Substitutions in a minibinder against an HTH cro/C1-type domain-containing protein

Target sequence: MTEQFSRWDSAEYLKTEEDMANYLDACMEEAGDDPAFIAKALGTIARARGMTQVARDAGLSRESLYRALSGEGNPEFGTILKVVKALGLKLHAST

Starting binder: NKEYEELMKEFEELRRIVFERLKEKIKEIKKKEDLSEEEKEKLESYEKMVEDFGYEPHEDDNVIRQMLIHLRLVLKKLQ

Co-folded model of the target and the binder:
């Protein structure tokens, strides 16, 4: 009957751009067709980089960035692309 | 919920494996009498991971999946 919040925040362990790219790739492989899951993954990376700076680079308010990456909305694809660019990531297709 | 139970089984198994590897790395570092600053930072990081990984995950499947993915990435780095 113990209630505990997880102390585990993956953002604390994403230190390099390579870490962040590998994390997103793994999330895309796991459930890349689940927009809530992927939005939350981008949110973890954004927290690792700094929400304020990512919002600034993406041209969004912090509140808009939070909502877009919460997994509870349906952000426009253009917004997602701005976030991906602001995170310093490049998208590639493979089979 | 069968999907939740299967996800939790995978998480617990992988956590145990990662925990064992972290303990091994910690033992290796602690054998050295003169640690570089880089080695001290690694030791502190590994010990923090051991502490963090001991907490129970949320019931949210997506949170558990995210934690599972993180464990896989950590294990890859520890090899």
């Amino acid at each position: 009957m113990t209630e505990q919040f997880s102390r585990w925040d993956s953002a604390e362990y994403l230190k390099t751009e390579e870490d962040m790219a590998n994390y997103l790739d793994a999330c895309m492989e796991e459930a890349g067709d689940d927009p809530a899951f992927i939005a939350k993954a981008l949110g973890t990376i954004a927290r690792a980089r700094g929400m304020t700076q990512v919002a600034r680079d993406a041209g969004l308010s912090r509140e808009s960035l939070y909502r877009a990456l919460s997994g509870e909305g349906n952000p426009e694809f253009g917004t997602i692309l701005k976030v991906v660019k602001a995170l310093g990531l490049k998208l590639h297709a493979s089979t | 919920n069968k999907e939740y139970e299967e996800l939790m089984k995978e998480f617990e198994e992988l956590r145990r494996i990662v925990f064992e590897r972290l303990k091994e790395k910690i033992k290796e570092i602690k054998k050295k009498e003169d640690l570089s600053e880089e080695e001290k930072e690694k030791l502190e990081s590994y010990e923090k991971m051991v502490e963090d990984f001991g907490y129970e995950p949320h019931e949210d499947d997506n949170v558990i999946r995210q934690m599972l993915i993180h464990l896989r990435l950590v294990l890859k780095k520890l090899q």

The structures and binding effects described here all come from model predictions, and experiments might show something different.

The first candidate is N62D, on the binder's third helix, where Asn62 only grazes the target's Phe37. The substitution is predicted to improve binding. Asp62 forms a salt bridge with the target's Lys40, which probably outweighs some lost contact with the target's Trp8. This design becomes the current lead.

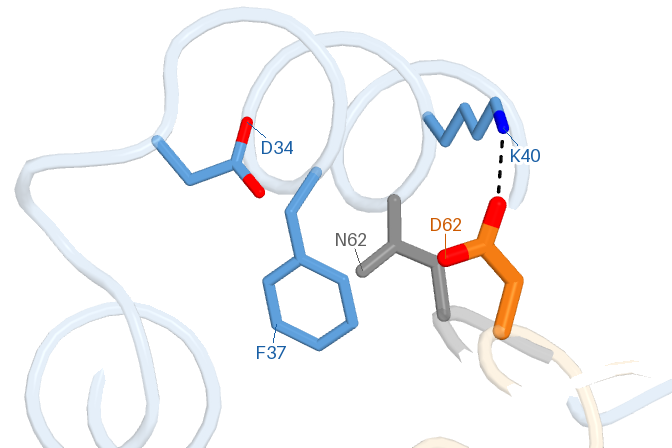
N62D beside the target's Asp34, Phe37 and Lys40, with the old side chain gray, the new one orange and target residues blue. The close-ups each come from a single predicted structure, whose polar contacts are dashed; the discussion ignores those that don't recur across predictions.

Next comes D52A+V63F. Asp52, on the second helix, hydrogen-bonds to the target's Tyr13 and lies near its like-charged Glu12, while Val63, on the third, rests against target Trp8. This candidate is a poorer predicted binder. Both new side chains make only glancing contact. The lost hydrogen bond may matter, but either substitution could be responsible.

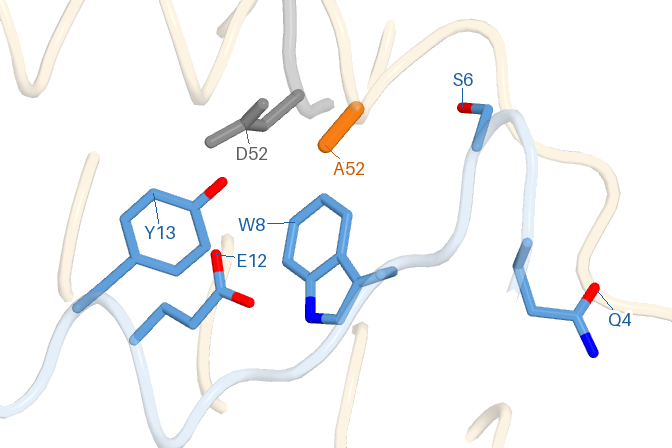
D52A with the target's Ser6, Trp8, Glu12 and Tyr13.

In F19I+H70I, the first helix's Phe19 has no lasting target contact, whereas the third helix's His70 sits against the target's Trp8, Ser10 and Tyr23 and hydrogen-bonds to the serine. Predicted binding improves greatly, and both substitutions enter the current lead. Ile70 gives up that hydrogen bond but adds the target's Tyr13 and Leu14 to its neighbors. The binder also gains a bond from Asp52's backbone to Trp8 and a salt bridge from Glu59 to target Arg7. A nonpolar side chain plausibly suits this largely hydrophobic pocket, though Ile19, still away from the target, may contribute indirectly.

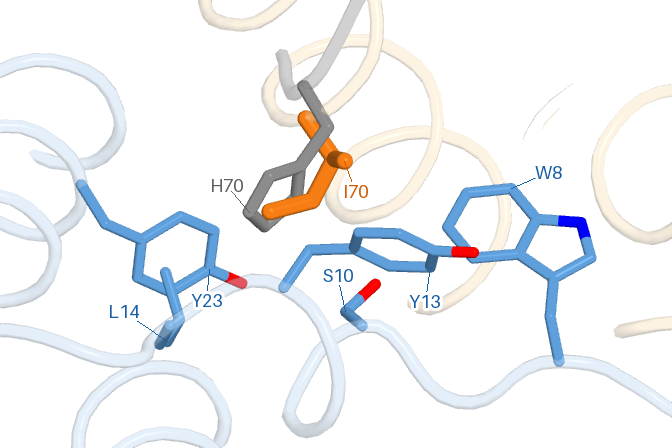
H70I among the target's Trp8, Ser10, Tyr13, Leu14 and Tyr23.

D62A changes the aspartate that now lies against the target's Phe37 and pairs with its Lys40, with its Asp34 nearby. The model predicts impaired binding. Ala62 just brushes Phe37 and has no charge to offer Lys40, suggesting that the salt bridge is worth the proximity to Asp34.

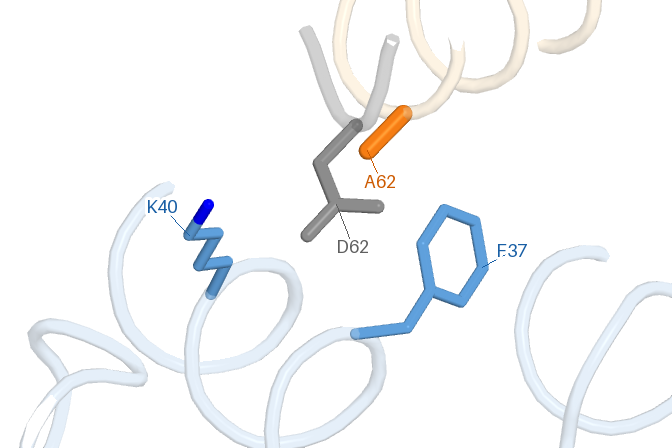
D62A near the target's Phe37 and Lys40.

D52E+Q66E involves Asp52, bonded to the target's Trp8 and Tyr13, and the third helix's Gln66, which hydrogen-bonds to the target's Tyr23 and Thr44 and touches its Phe37. The pair is predicted to impair binding. Glu52 keeps the Tyr13 bond but loses hold of Trp8; Glu66 keeps the Thr44 bond but loses the Tyr23 bond and the Phe37 contact. Extra length at 52 or a charge among aromatic rings at 66 could each be the cause.

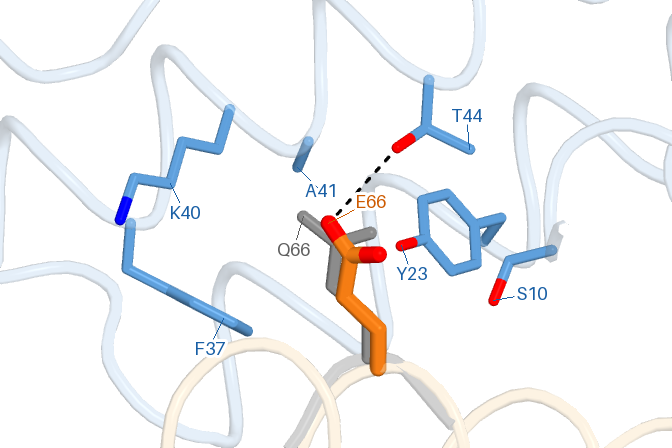
Q66E with the target's Tyr23, Phe37, Lys40 and Thr44.

Y55P falls in the loop between the second and third helices, where Tyr55 lies against the target's Arg7. The result is a poorer predicted binder. Pro55 hardly reaches the arginine, and the binder's Gln66 loses packing against Tyr23 and Phe37. Proline lacks the broad ring that can cover an arginine, and it may also constrain the loop.

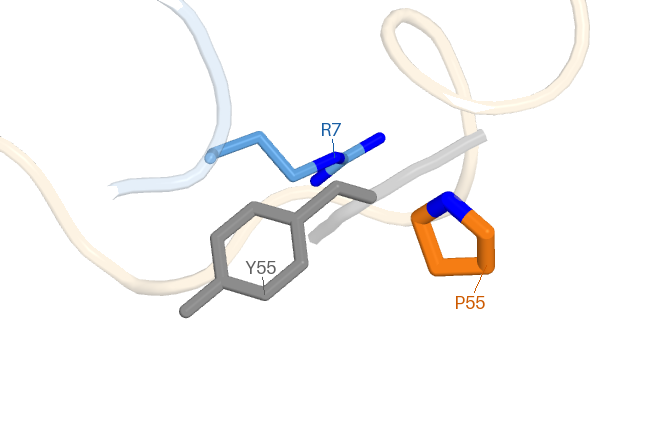
Y55P beside the target's Arg7, with the old binder laid onto the new pose.

D60W+I70Y replaces Asp60, a loop residue in faint contact with the target's Lys40, and Ile70, seated in the pocket between target Trp8 and Tyr23. Predicted binding is severely impaired. The model finds no reliable arrangement for the complex, so the new contacts cannot be read. Tyrosine may overfill the pocket, but the tryptophan could also be at fault.

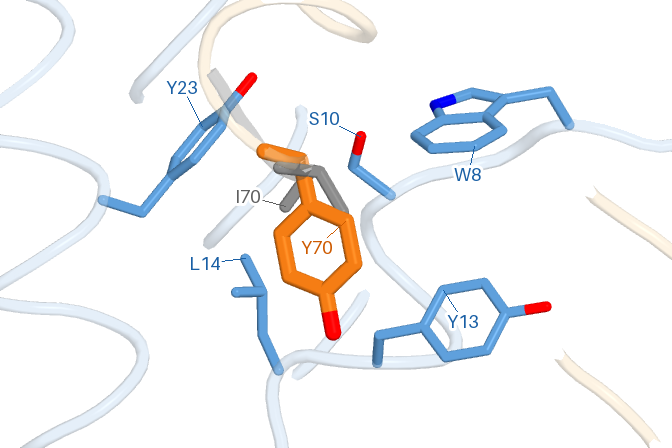
I70Y with the target's Trp8, Ser10, Tyr13, Leu14 and Tyr23.

On the second helix, K48N replaces a lysine that forms a salt bridge with the target's Glu12. This is predicted to impair binding. Short, neutral Asn48 only skims target Tyr13. Lysine probably helps both by pairing with Glu12 and by offsetting the charge of the binder's nearby Asp52.

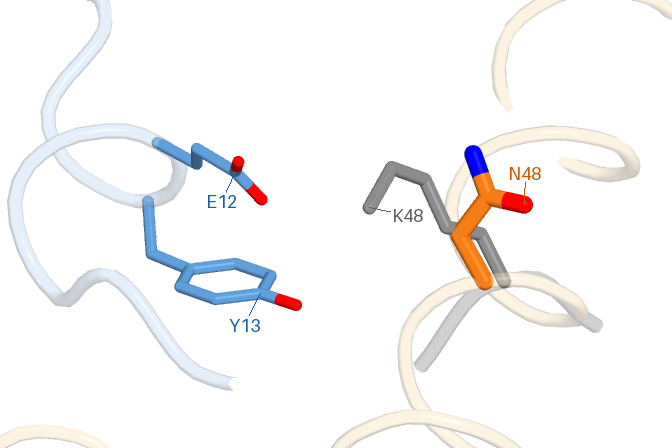
K48N near the target's Glu12 and Tyr13.

D52Q is a single substitution of the aspartate that bonds to the target's Trp8 and Tyr13 beside its Glu12. It gives a poorer predicted binder. Gln52 makes only light contact with these residues, and the binder's Lys48 and Glu59 lose their salt bridges. Relieving the like-charge pairing apparently does not compensate for losing aspartate's close fit.

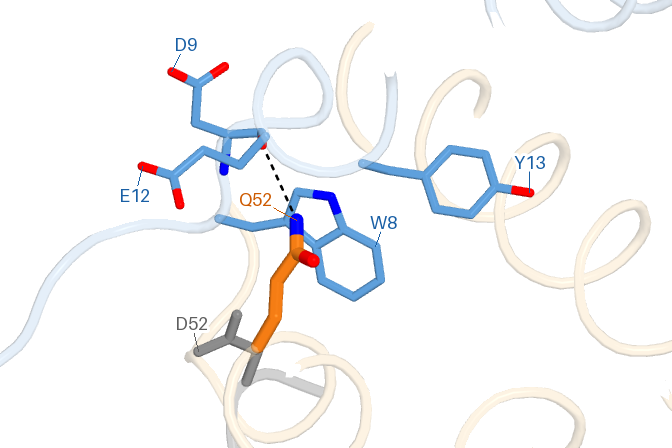
D52Q with the target's Trp8, Asp9, Glu12 and Tyr13.

With D62L, leucine replaces the partner of the target's Lys40. Binding is predicted to be impaired. Leu62 nestles against the target's Ala36, Phe37 and Lys40, but the salt bridge is gone and the binder's Gln66 lets go of Tyr23. Hydrophobic contact seems an inadequate replacement for the charge pair.

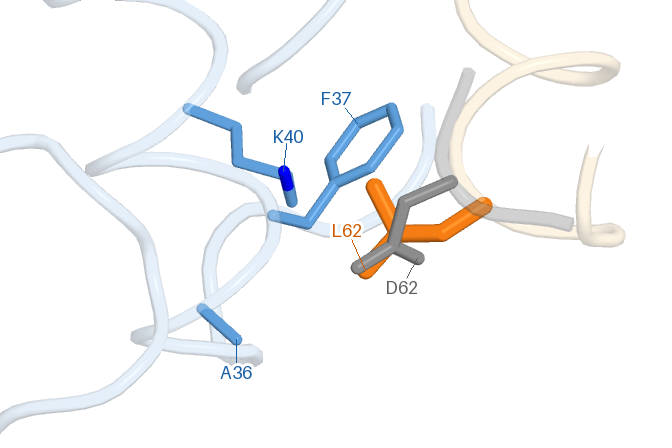
D62L beside the target's Ala36, Phe37 and Lys40.

D62E lengthens the same aspartate, which touches target Phe37 and Lys40, by one methylene. The candidate is a poorer predicted binder. Glu62 loses both contacts, including the salt bridge, yet stays near the target's Asp34. The position appears to need a negative charge at aspartate's particular reach.

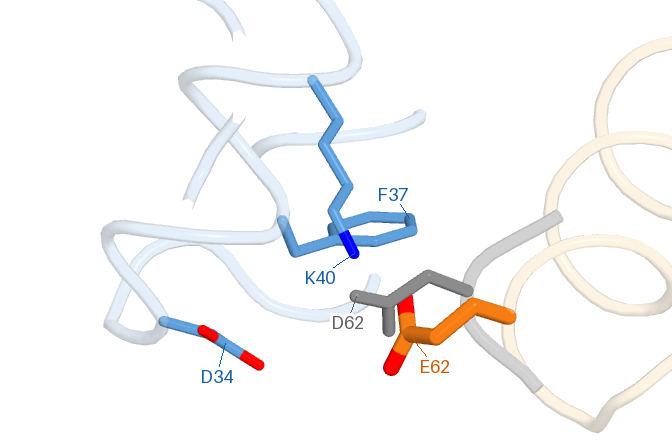
D62E with the target's Asp34, Phe37 and Lys40.

E59D shortens the loop glutamate that pairs with the target's Arg7. Predicted binding is essentially unchanged, and the current lead keeps Glu59. Asp59 makes the same salt bridge, perhaps because a loop and a long arginine can adjust to each other.

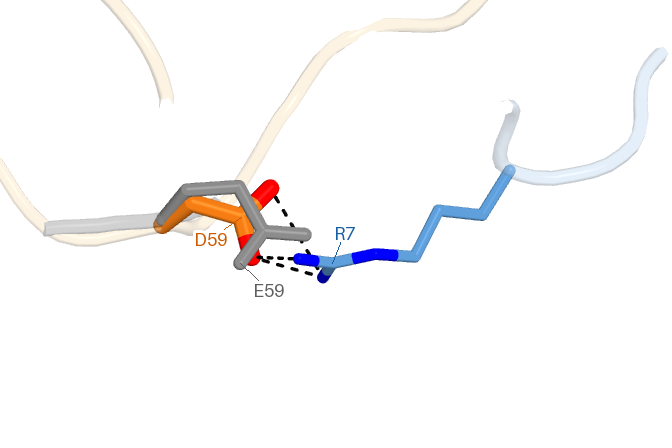
E59D beside the target's Arg7.

D52R reverses the charge facing the target's Glu12, at the residue bonded to its Trp8 and Tyr13. This is a far poorer predicted binder. Arg52 does pair with Glu12, but the Trp8 and Tyr13 bonds disappear, as do the salt bridges of the binder's Lys48 and Glu59. Arginine probably takes over Lys48's partner while giving up what the compact aspartate provided.

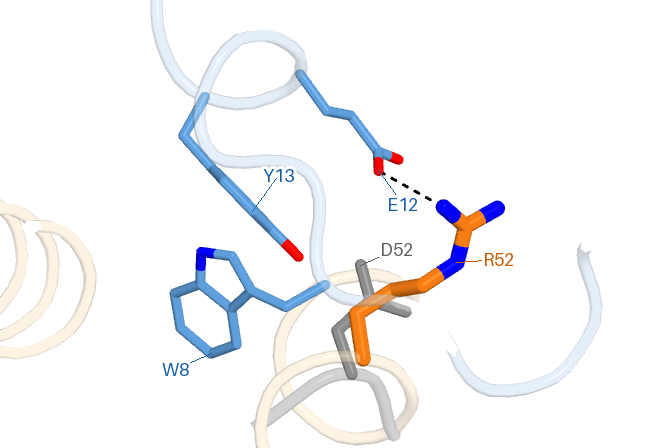
D52R with the target's Trp8, Glu12 and Tyr13.

M67V alters a third-helix methionine that leans on the target's Trp8. It makes little difference to predicted binding and is not kept. Val67 still touches the tryptophan, so a smaller nonpolar side chain seems adequate, although the binder's Glu59 loses its salt bridge.

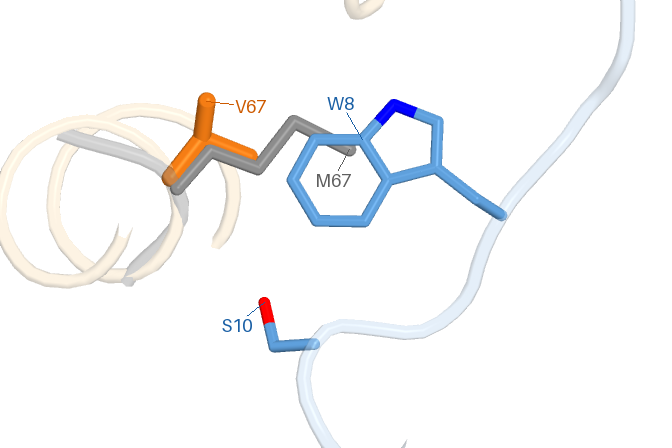
M67V near the target's Trp8 and Ser10.

M67K puts lysine in place of that same methionine against target Trp8. It is predicted to improve binding, and it joins the current lead. Lys67 preserves the packing and adds a hydrogen bond to Trp8's backbone. The likely advantage is that its hydrocarbon stem serves as methionine did, while its amino group can donate to a carbonyl.

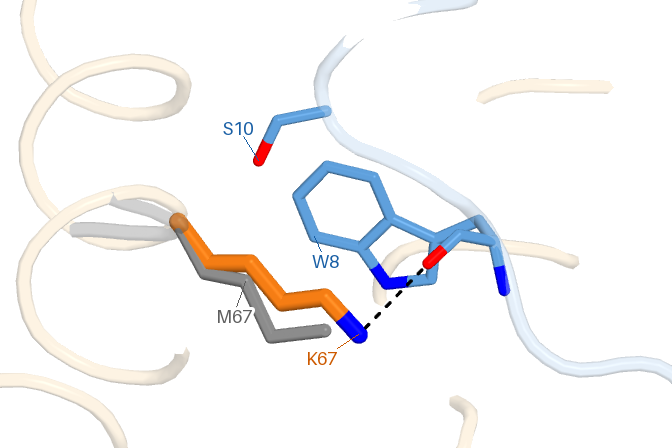
M67K near the target's Trp8 and Ser10.

D52Q+E59D changes Asp52, bonded to the target's Trp8 and Tyr13, together with Glu59, the partner of its Arg7. The combination is predicted to impair binding. Here Gln52 hydrogen-bonds to Glu12 and Tyr13 but lacks the backbone bond to Trp8, and Asp59 has no persistent contact. The binder's Arg65 also parts from target Glu30. The earlier single substitutions point to D52Q as the likelier cause.

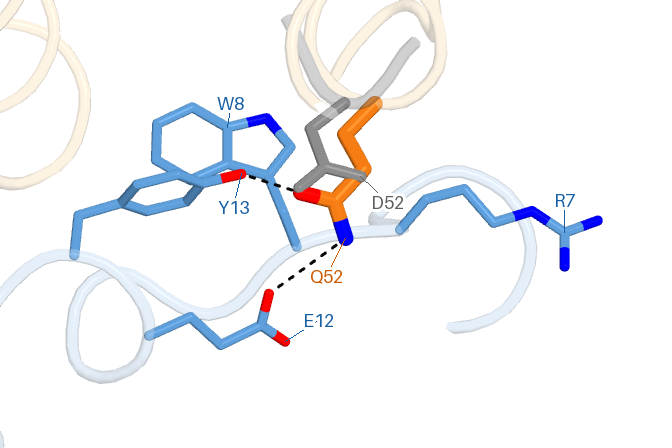
D52Q with the target's Arg7, Trp8, Glu12 and Tyr13.

K67A+K77R replaces two third-helix lysines: Lys67, bonded to the target's Trp8 backbone, and Lys77, paired with its Asp19. Predicted binding is heavily impaired. Ala67 touches Trp8 without the hydrogen bond, while Arg77 keeps the salt bridge and adds a bond to target Tyr13's backbone. The binder's Arg65 switches from Glu30 to Asp34. Losing Lys67 probably contributes, but the two effects cannot be separated.

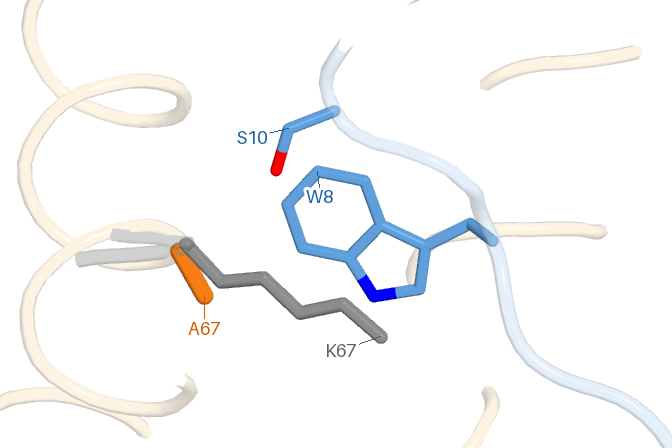
K67A near the target's Trp8 and Ser10.

E51D+F53M lies on the second helix, where Glu51 scarcely meets the target's Ser6 and Phe53 rests on its Trp8 and Tyr13. This candidate is a much poorer predicted binder. Asp51 has no stable contact, Met53 touches the same rings, and Asp52's backbone bond to Trp8 is lost. Methionine may pack less snugly than phenylalanine, and aspartate may weaken the helix, but the contacts alone do not explain so large a loss.

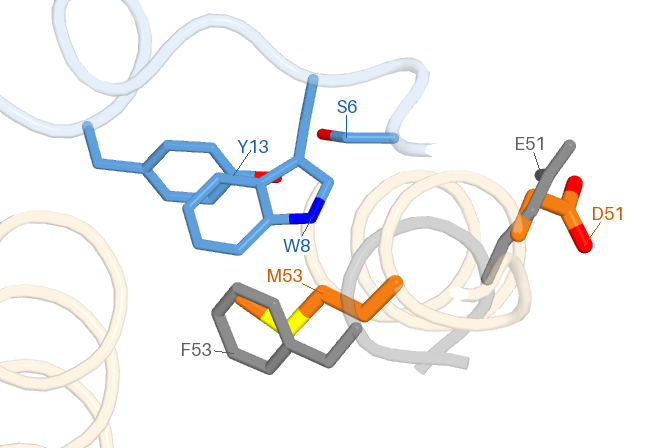
F53M and E51D with the target's Ser6, Trp8 and Tyr13.

The best design overall carries F19I+N62D+M67K+H70I. It is a far better predicted binder than the starting design, and its interface is modelled with confidence.

Final binder: NKEYEELMKEFEELRRIVIERLKEKIKEIKKKEDLSEEEKEKLESYEKMVEDFGYEPHEDDDVIRQKLIILRLVLKKLQ

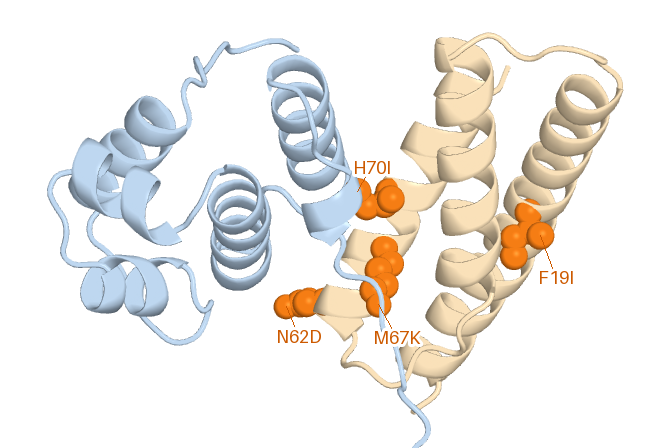
The whole final complex, with the target pale blue, the binder pale orange and side chains that differ from the start as orange spheres.

For this target, the predictions favor a hydrophobic center around its Trp8, Tyr13, Leu14 and Tyr23. On the binder, that means isoleucine at 70 and phenylalanine at 53, although both were tested only in paired substitutions. Lysine at 67 does best among the residues tried there, apparently by combining packing on Trp8 with a bond to its backbone. Binder Ile69 and Leu73 extend the nonpolar contact along the target's Tyr23 helix, and Arg65 and Arg72 pair with its Glu30, but none of these was varied.

Around that center, the predictions favor precisely placed polar groups: Asp62 for the target's Lys40, Lys48 for its Glu12, and Asp52 for its Tyr13 and Trp8, despite the neighboring negative charge. In the binder's loop, tyrosine at 55 and an acid at 59 suit target Arg7, with either acid tolerated as a single change. They disfavor lengthening or neutralizing Asp62, proline at 55, asparagine at 48, glutamine or especially arginine at 52, and large aromatics placed together at 60 and 70.